The target is a cell division protein FtsQ/DivIB C-terminal domain-containing protein from unclassified Gammaproteobacteria.

Target sequence: MKIKNTAILLILFLGFSAFSKNDENTMKNCHFLLNKESCLSQNGDFFKNKGAVKSDLVNLFGNEEDSLILIDNFYEIQKGILPHSLIIKSISKSRSGNINVLLKENQQIRLQQHKLKEQLLHLNLLLTSKKSKKLMNNFQSIDLRYKDKIAIKHF

Starting minibinder sequence: SKLSELYVVYTIILKKSGDVVEIFFKIGDDESEEDWRKRILKDIFSEIPREDIVSISQVLFFLTAN

Co-folded model of the target and the binder:
Amino acid sequence: MKIKNTAILLILFLGFSAFSKNDENTMKNCHFLLNKESCLSQNGDFFKNKGAVKSDLVNLFGNEEDSLILIDNFYEIQKGILPHSLIIKSISKSRSGNINVLLKENQQIRLQQHKLKEQLLHLNLLLTSKKSKKLMNNFQSIDLRYKDKIAIKHF
Amino acid sequence: SKLSELYVVYTIILKKSGDVVEIFFKIGDDESEEDWRKRILKDIFSEIPREDIVSISQVLFFLTAN
């Protein structure tokens, strides 16, 4: 009977550990919060947010059908601005392809899906220019969506 | 080394908020100062009423691509 009682305790402990391990793996796979409702994996897999929202998750806003595109946009933009110590808090994408990037310090970068690489090139040139120090200290928003102009609003 | 792009940078100070807006306008290779100034001011005033502007100034700026 002692082995039977020990086996019962081990089964309960293993069951508790398996239950906690499944919840932990689910939380590890949540890399983005889509529309404040769904977790997304890095591969674009959806699953329900089970209550505890990680406050430091990047928020993505847009159509669920475009989840992989939203993730690709995040990584492409974050890669382009990380050398300048700019960290994305959220990305919002409209049906017309307007991309609003909100940074952790509440600055905004306005982009368009069409010719995104060209816009990120111009952004990098701006951020490495003679104006970069004043810009980095002071910008509230940078709008790169329009041909042949860049608009910057300061605090 | 790549060709530098020429911009003119307009600095606009707004009356109510005191906000500073900088707009970089790309200048065409064959575009005269009279032509780009007229084009740019028309663009600016189409979006920002003149009565809302405290000051407006400009400076040339080269943006170098690697």

All structures and binding outcomes described here are computed predictions, not measurements.

## Trial 1: Asp19 and Phe24

With glutamate in place of Asp19 and leucine in place of Phe24, the binder ranks far lower than the starting design, our first incumbent. Both positions lie on the binder's second strand. Originally, Asp19 forms a salt bridge with target Lys153, while Phe24 rests against target Leu126, Lys131 and Ile152. The variant docks differently, and neither replacement keeps a steady contact.

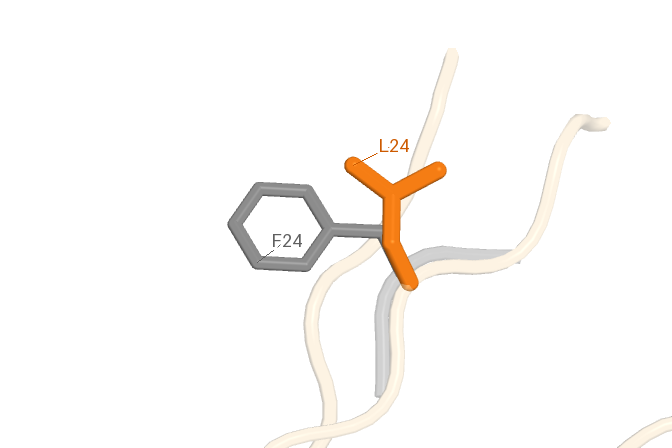
Leucine in place of Phe24, with the old binder laid onto the new pose; close-ups show old side chains in gray, new ones in orange and any target residues in blue. Throughout, dashed lines are the polar contacts of just the one model drawn; only those that persist from model to model count as bonds in the text.

## Trial 2: Val21 and Phe24

Leucine in place of both Val21 and Phe24 has a strongly negative predicted effect. Binder Val21 only grazes target Ile152 and Lys153, so it has little contact to lose. The pose changes again, leaving both leucines without lasting partners, and either mutation could be responsible.

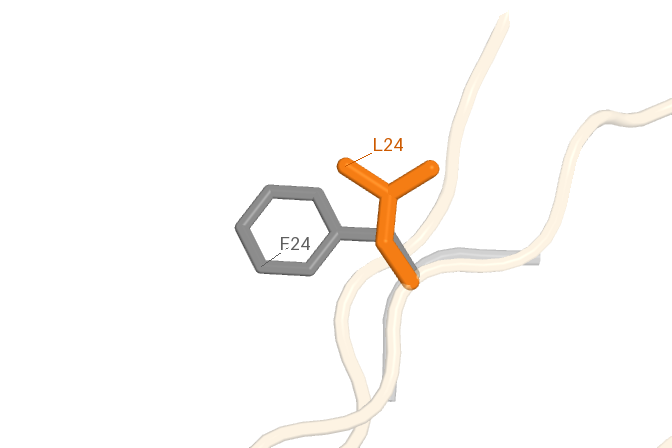
Leucine in place of Phe24, with the old binder superimposed on the new pose.

## Trial 3: Glu22 and Leu63

Predicted affinity decreases with aspartate in place of Glu22 and valine in place of Leu63. Binder Glu22 forms a salt bridge with target Lys131 and hydrogen bonds with target Ile152 and His154; in the shifted pose, Asp22 keeps none of these. On the binder's third strand, position 63 leaves target Leu125, perhaps because valine has less reach.

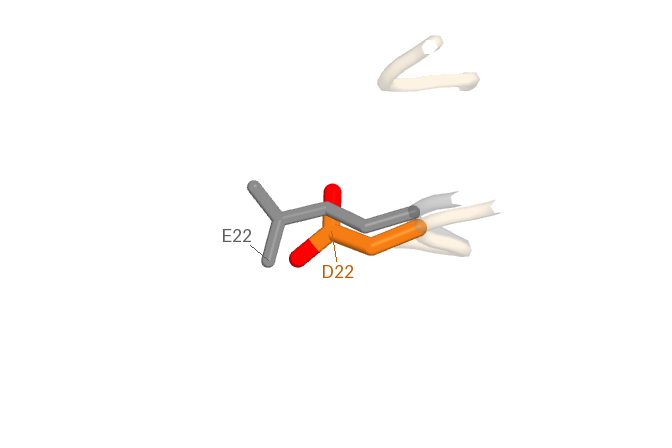
Aspartate in place of Glu22, with the old binder laid onto the new pose.

## Trial 4: Val20 and Val21

Glutamine in place of Val20, with leucine in place of Val21, underperforms badly in silico. Binder Val20 normally lies against target His154, their backbones hydrogen-bonded. The variant sits differently, with neither new residue engaged, suggesting that this stretch of strand pairing is easily disturbed.

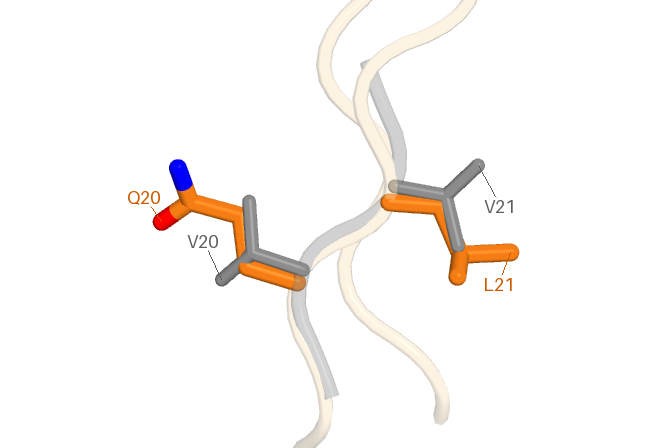
Glutamine in place of Val20 and leucine in place of Val21, with the old binder laid onto the new pose.

## Trial 5: Glu22 and Asp43

Valine in place of Glu22 and tyrosine in place of Asp43 are predicted to destabilize the complex greatly. The binder gives up the charges that pair Glu22 with target Lys131 and Asp43, on its helix, with target Lys149. No reliable pose emerges, so blaming those salt bridges is only an inference.

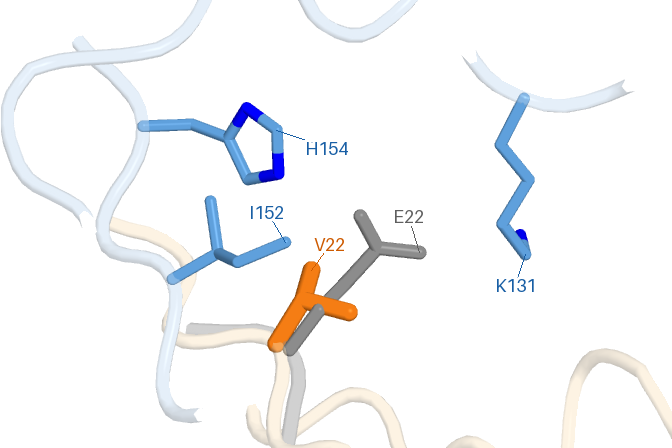
Valine in place of Glu22, laid onto the earlier pose beside target Lys131, Ile152 and His154.

## Trial 6: Glu22 and Ile23

The design with tyrosine in place of Glu22 and proline in place of Ile23 ranks far lower. In the incumbent, Ile23 leans on target Lys149, but the variant cannot be placed with confidence. Proline lacks a backbone amide hydrogen and may distort the pairing strand, although the tyrosine could also contribute.

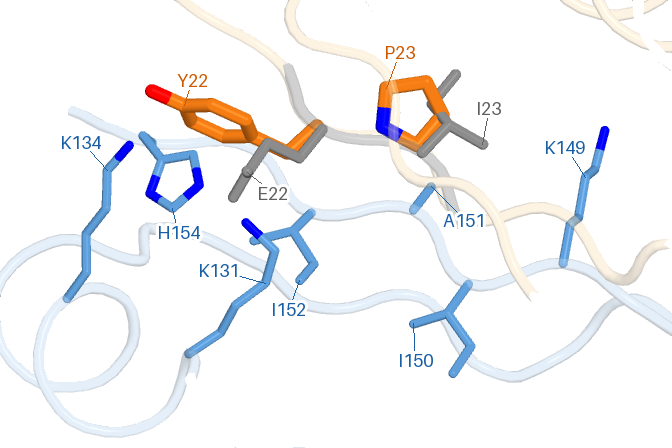
Tyrosine in place of Glu22 and proline in place of Ile23, laid onto the earlier pose near target Lys131, Lys149, Ile152 and His154.

## Trial 7: Glu22 and Lys26

With asparagine in place of Glu22 and isoleucine in place of Lys26, predicted affinity decreases sharply. Both positions keep their backbone hydrogen bonds, to target Ile152 and Asp148 respectively. However, the salt bridge to target Lys131 disappears, and binder Phe24 trades that lysine for target Ser132 and Leu135. These changes do not clearly explain so large a drop.

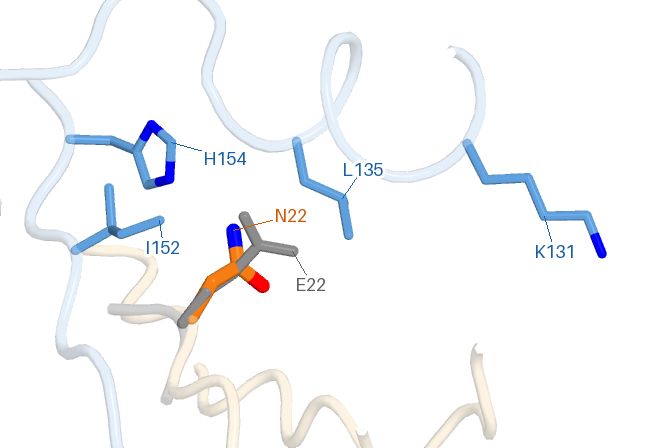
Asparagine in place of Glu22, with target Lys131, Leu135, Ile152 and His154.

## Trial 8: Asp19 and Lys26

Methionine in place of Asp19 plus serine in place of Lys26 has a large negative predicted effect. Methionine cannot reproduce the salt bridge to target Lys153, and serine offers less surface to target Asp148. Both ends of the binder's pairing strand may loosen, but there is no dependable pose to confirm it.

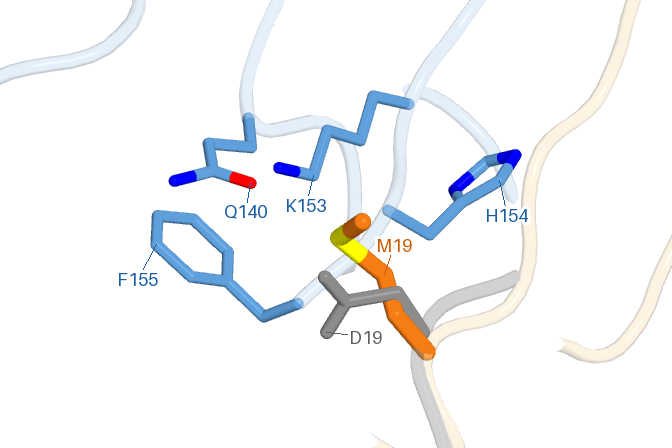
Methionine in place of Asp19, laid onto the earlier pose near target Gln140, Lys153, His154 and Phe155.

## Trial 9: Glu22 and Phe24

Serine in place of Glu22, with leucine in place of Phe24, ranks far higher, and this design becomes the incumbent. Binder Ser22 gives up the salt bridge to target Lys131 but keeps the hydrogen bonds to target Ile152 and His154. Binder Leu24 nestles among target Leu135, Ile150 and Ile152. Elsewhere, binder Val9 reaches target Leu135, and binder Phe61 gains target Leu126 and Ser132.

The smaller side chains plausibly let the binder's sheet settle against this hydrophobic surface. Leu24 also appears in two variants that rank far lower, so its value seems to depend on its neighbours.

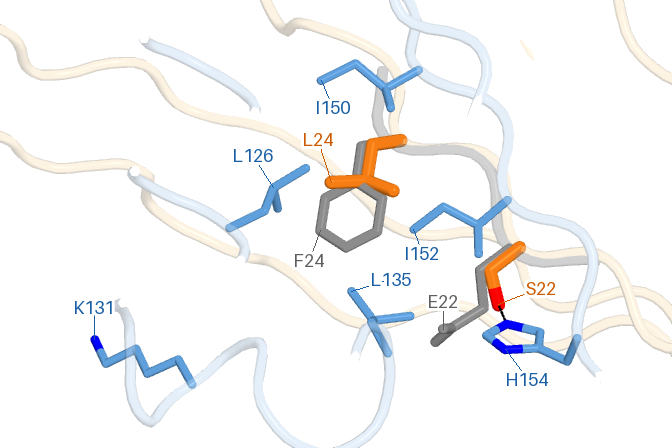
Serine in place of Glu22 and leucine in place of Phe24, among target Leu126, Lys131, Leu135, Ile150, Ile152 and His154.

## Trial 10: Ser22 and Leu63

Against the new incumbent, tyrosine in place of Ser22 with lysine in place of Leu63 underperforms heavily in silico. Binder Tyr22 reaches target Leu135 but loses the hydrogen bond to target His154. Binder Lys63 abandons target Leu125 and Leu126, a greasy patch that probably suits a charged side chain poorly.

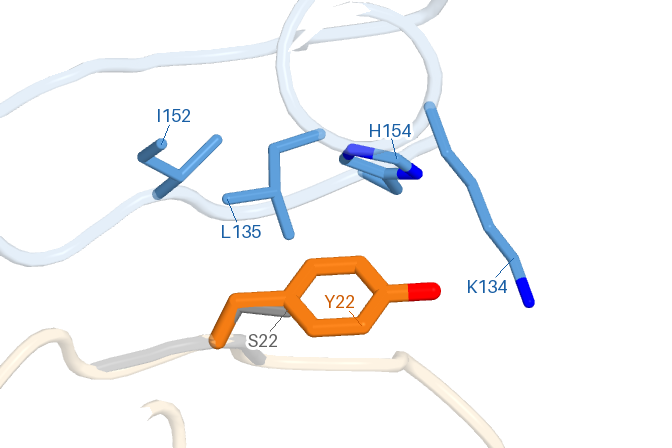
Tyrosine in place of Ser22, with target Lys134, Leu135, Ile152 and His154.

## Trial 11: Val59 and Phe61

Predicted affinity increases with glutamate in place of Val59 and tyrosine in place of Phe61, and both third-strand mutations are carried forward. Where binder Val59 has no steady partner, Glu59 forms a salt bridge with target Lys131. The ring at binder position 61 stays against that lysine while exchanging target Leu126 and Ser132 for Leu135. Giving the lysine an acidic partner again may explain the gain, though neither mutation is tested alone.

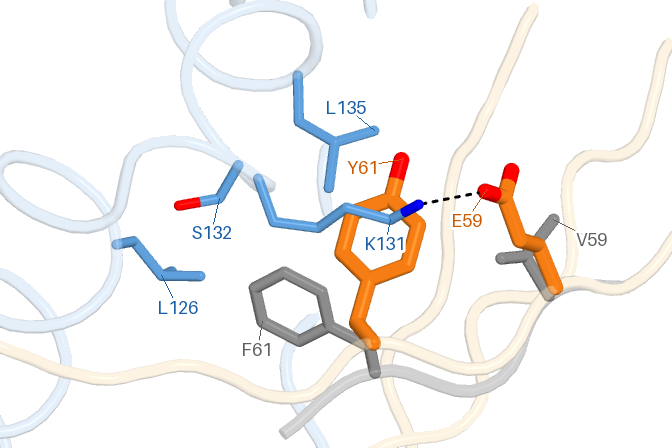
Glutamate in place of Val59 and tyrosine in place of Phe61, with target Leu126, Lys131, Ser132 and Leu135.

## Trial 12: Glu5 and Ala65

Proline in place of Glu5 and isoleucine in place of Ala65 are predicted to destabilize the complex. Binder position 5 loses its faint contact with target His122 and Leu125, while Ile65 touches that leucine just as alanine does. Binder Tyr61 gains hydrogen bonds to the target backbone, but Glu59 loses its salt bridge. Proline may be unsettling the binder's first strand.

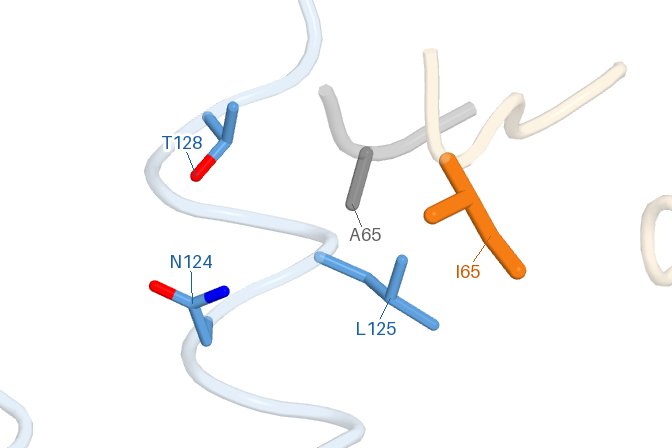
Isoleucine in place of Ala65, beside target Asn124, Leu125 and Thr128.

## Trial 13: Leu3 and Ser22

Tryptophan in place of Leu3, with leucine in place of Ser22, ranks lower. The tryptophan meets target Leu125, as its predecessor does. Binder Leu22 adds contact with target Leu135 but cannot supply serine's hydrogen bond to target His154. Binder Val20, Val21 and Leu24 each lose packing along the target strand, which hints at crowding.

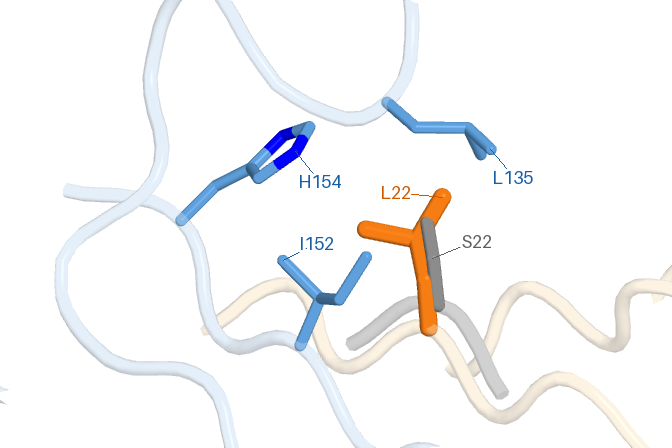
Leucine in place of Ser22, with target Leu135, Ile152 and His154.

## Trial 14: Leu24 and Thr64

The predicted effect of tryptophan in place of Leu24 and alanine in place of Thr64 is strongly negative. Binder position 64 is peripheral either way. Trp24 reaches target Leu126 and Ser132, but its side chain loses target Ile150. The bulky ring may wedge the surfaces apart, since binder Val9 leaves target Leu135 and the Glu59 salt bridge breaks.

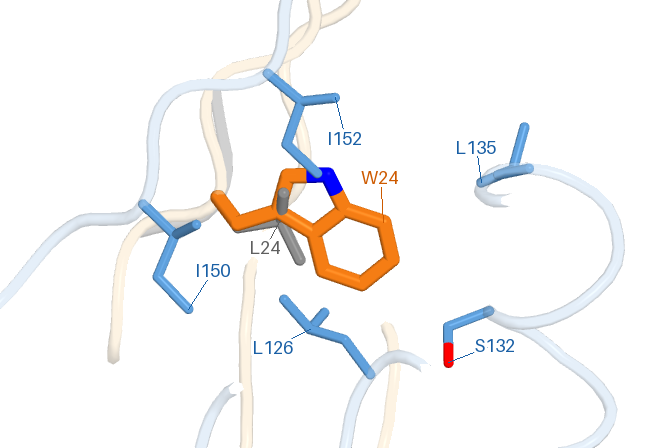
Tryptophan in place of Leu24, among target Leu126, Ser132, Leu135, Ile150 and Ile152.

## Trial 15: Glu5 and Lys26

With serine in place of Glu5 and arginine in place of Lys26, the binder underperforms in silico. Ser5 merely brushes target Leu125. Binder Arg26 keeps the backbone hydrogen bond to target Asp148 but loses lysine's packing there, so preserving the charge may not preserve the fit.

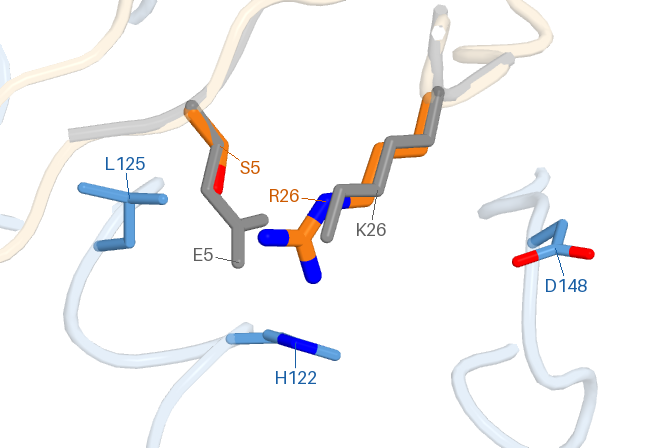
Serine in place of Glu5 and arginine in place of Lys26, with target His122, Leu125 and Asp148.

## Trial 16: Ser22 and Tyr61

Glutamate in place of Ser22 and phenylalanine in place of Tyr61 restore two starting residues, and predicted affinity decreases steeply. Binder Phe61 keeps tyrosine's packing partners, while Glu22 now lies against hydrophobic target Leu135 without regaining its old salt bridge. Binder Val21, Leu24 and Glu59 lose side-chain contacts with target Lys153, Ile150 and Lys131 respectively, suggesting that glutamate fits the remodelled interface poorly.

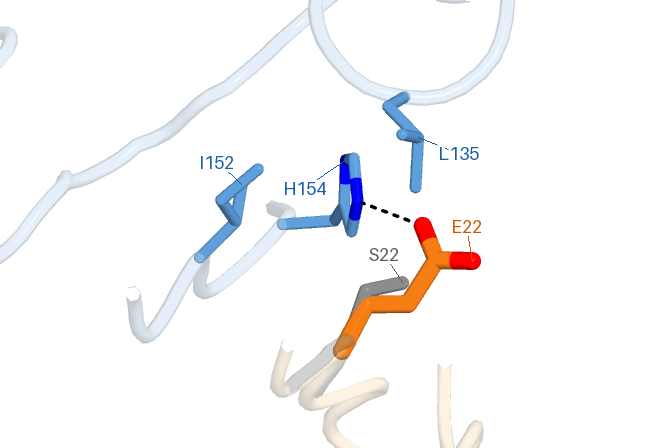
Glutamate in place of Ser22, with target Leu135, Ile152 and His154.

## Trial 17: Leu3 and Val21

Arginine in place of Leu3 plus alanine in place of Val21 has a negative predicted effect. Binder Arg3 lets go of target Leu125, and Ala21 only skims target Lys153, where valine sits snugly. Lost nonpolar contact at either site could account for the result.

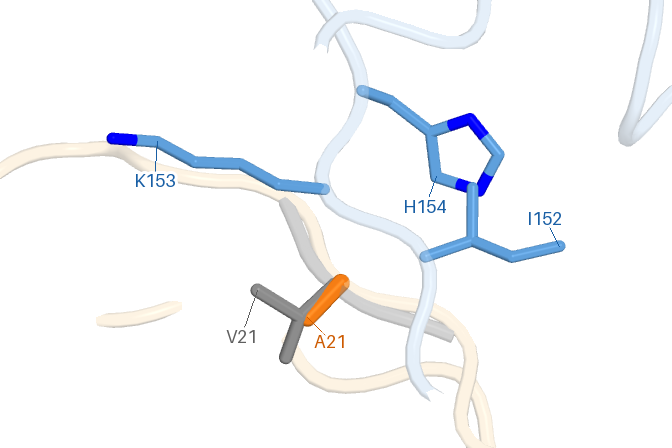
Alanine in place of Val21, beside target Ile152, Lys153 and His154.

## Trial 18: Ser22 and Ala65

The variant with glutamine in place of Ser22 and glutamate in place of Ala65 ranks lower. Binder Glu65 adds a hydrogen bond to target Asn124, and Gln22 keeps serine's hydrogen bonds while reaching target Leu135. Yet binder Val21 and Leu24 again lose packing against target Lys153 and Ile150, which may outweigh those additions.

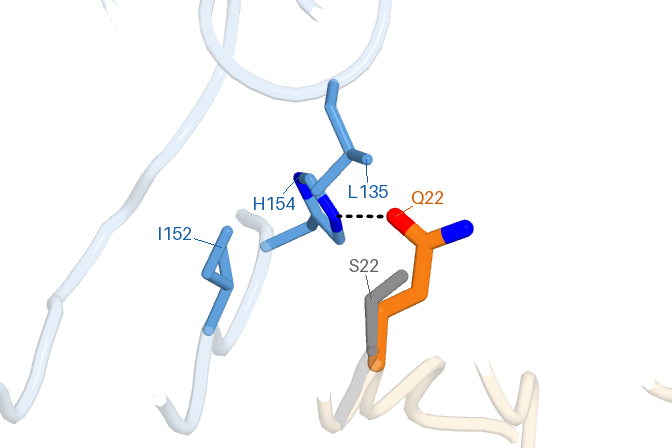
Glutamine in place of Ser22, with target Leu135, Ile152 and His154.

## Trial 19: Ser22 and Phe62

Glutamate in place of Ser22 and tyrosine in place of Phe62 are predicted to destabilize the complex severely. Either ring at binder position 62 hardly meets the target. Binder Glu22 again presses on target Leu135, and Val21, Leu24 and Glu59 lose the same contacts as in trial 16. The repetition points toward the glutamate without isolating it.

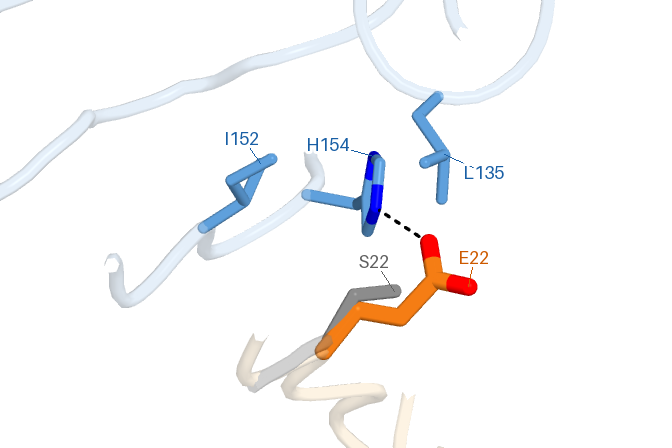
Glutamate in place of Ser22, beside target Leu135, Ile152 and His154.

## The overall best

The design from trial 11 finishes as the incumbent, ranking far higher than the start, with a confidently predicted interface. It carries serine in place of Glu22, leucine in place of Phe24, glutamate in place of Val59 and tyrosine in place of Phe61.

Final sequence: SKLSELYVVYTIILKKSGDVVSILFKIGDDESEEDWRKRILKDIFSEIPREDIVSISQELYFLTAN

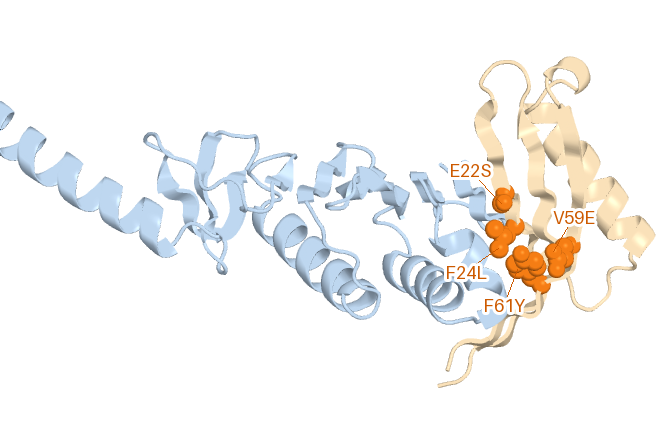
The final complex, with the target pale blue, the binder pale orange and side chains that differ from the start as orange spheres.

## What this target wants

The predictions favor a binder strand that pairs with the target's own, through backbone hydrogen bonds from binder positions 20, 22, 24 and 26 to target His154, Ile152, Ile150 and Asp148. The preferred centre combines a small polar serine at 22 with a medium-sized hydrophobic leucine at 24.

Around that strand, they favor nonpolar cover for the target's helical leucines: binder Leu3, Leu63 and Ala65 on Leu125, and binder Val9, Leu24 and the Tyr61 ring on Leu135. Acidic side chains meet the target's lysines, with binder Asp19 at Lys153, Asp43 and Glu47 at Lys149, and Glu59 at Lys131.

They disfavor larger residues at binder position 22, tryptophan at 24, proline within strands, positive charges at 3 or 63, and trimming Val21 to alanine. Because the mutations all come in pairs, these preferences are inferences. The recurring pattern is that variants gaining new contacts still tend to rank lower when they give up packing along the paired strands.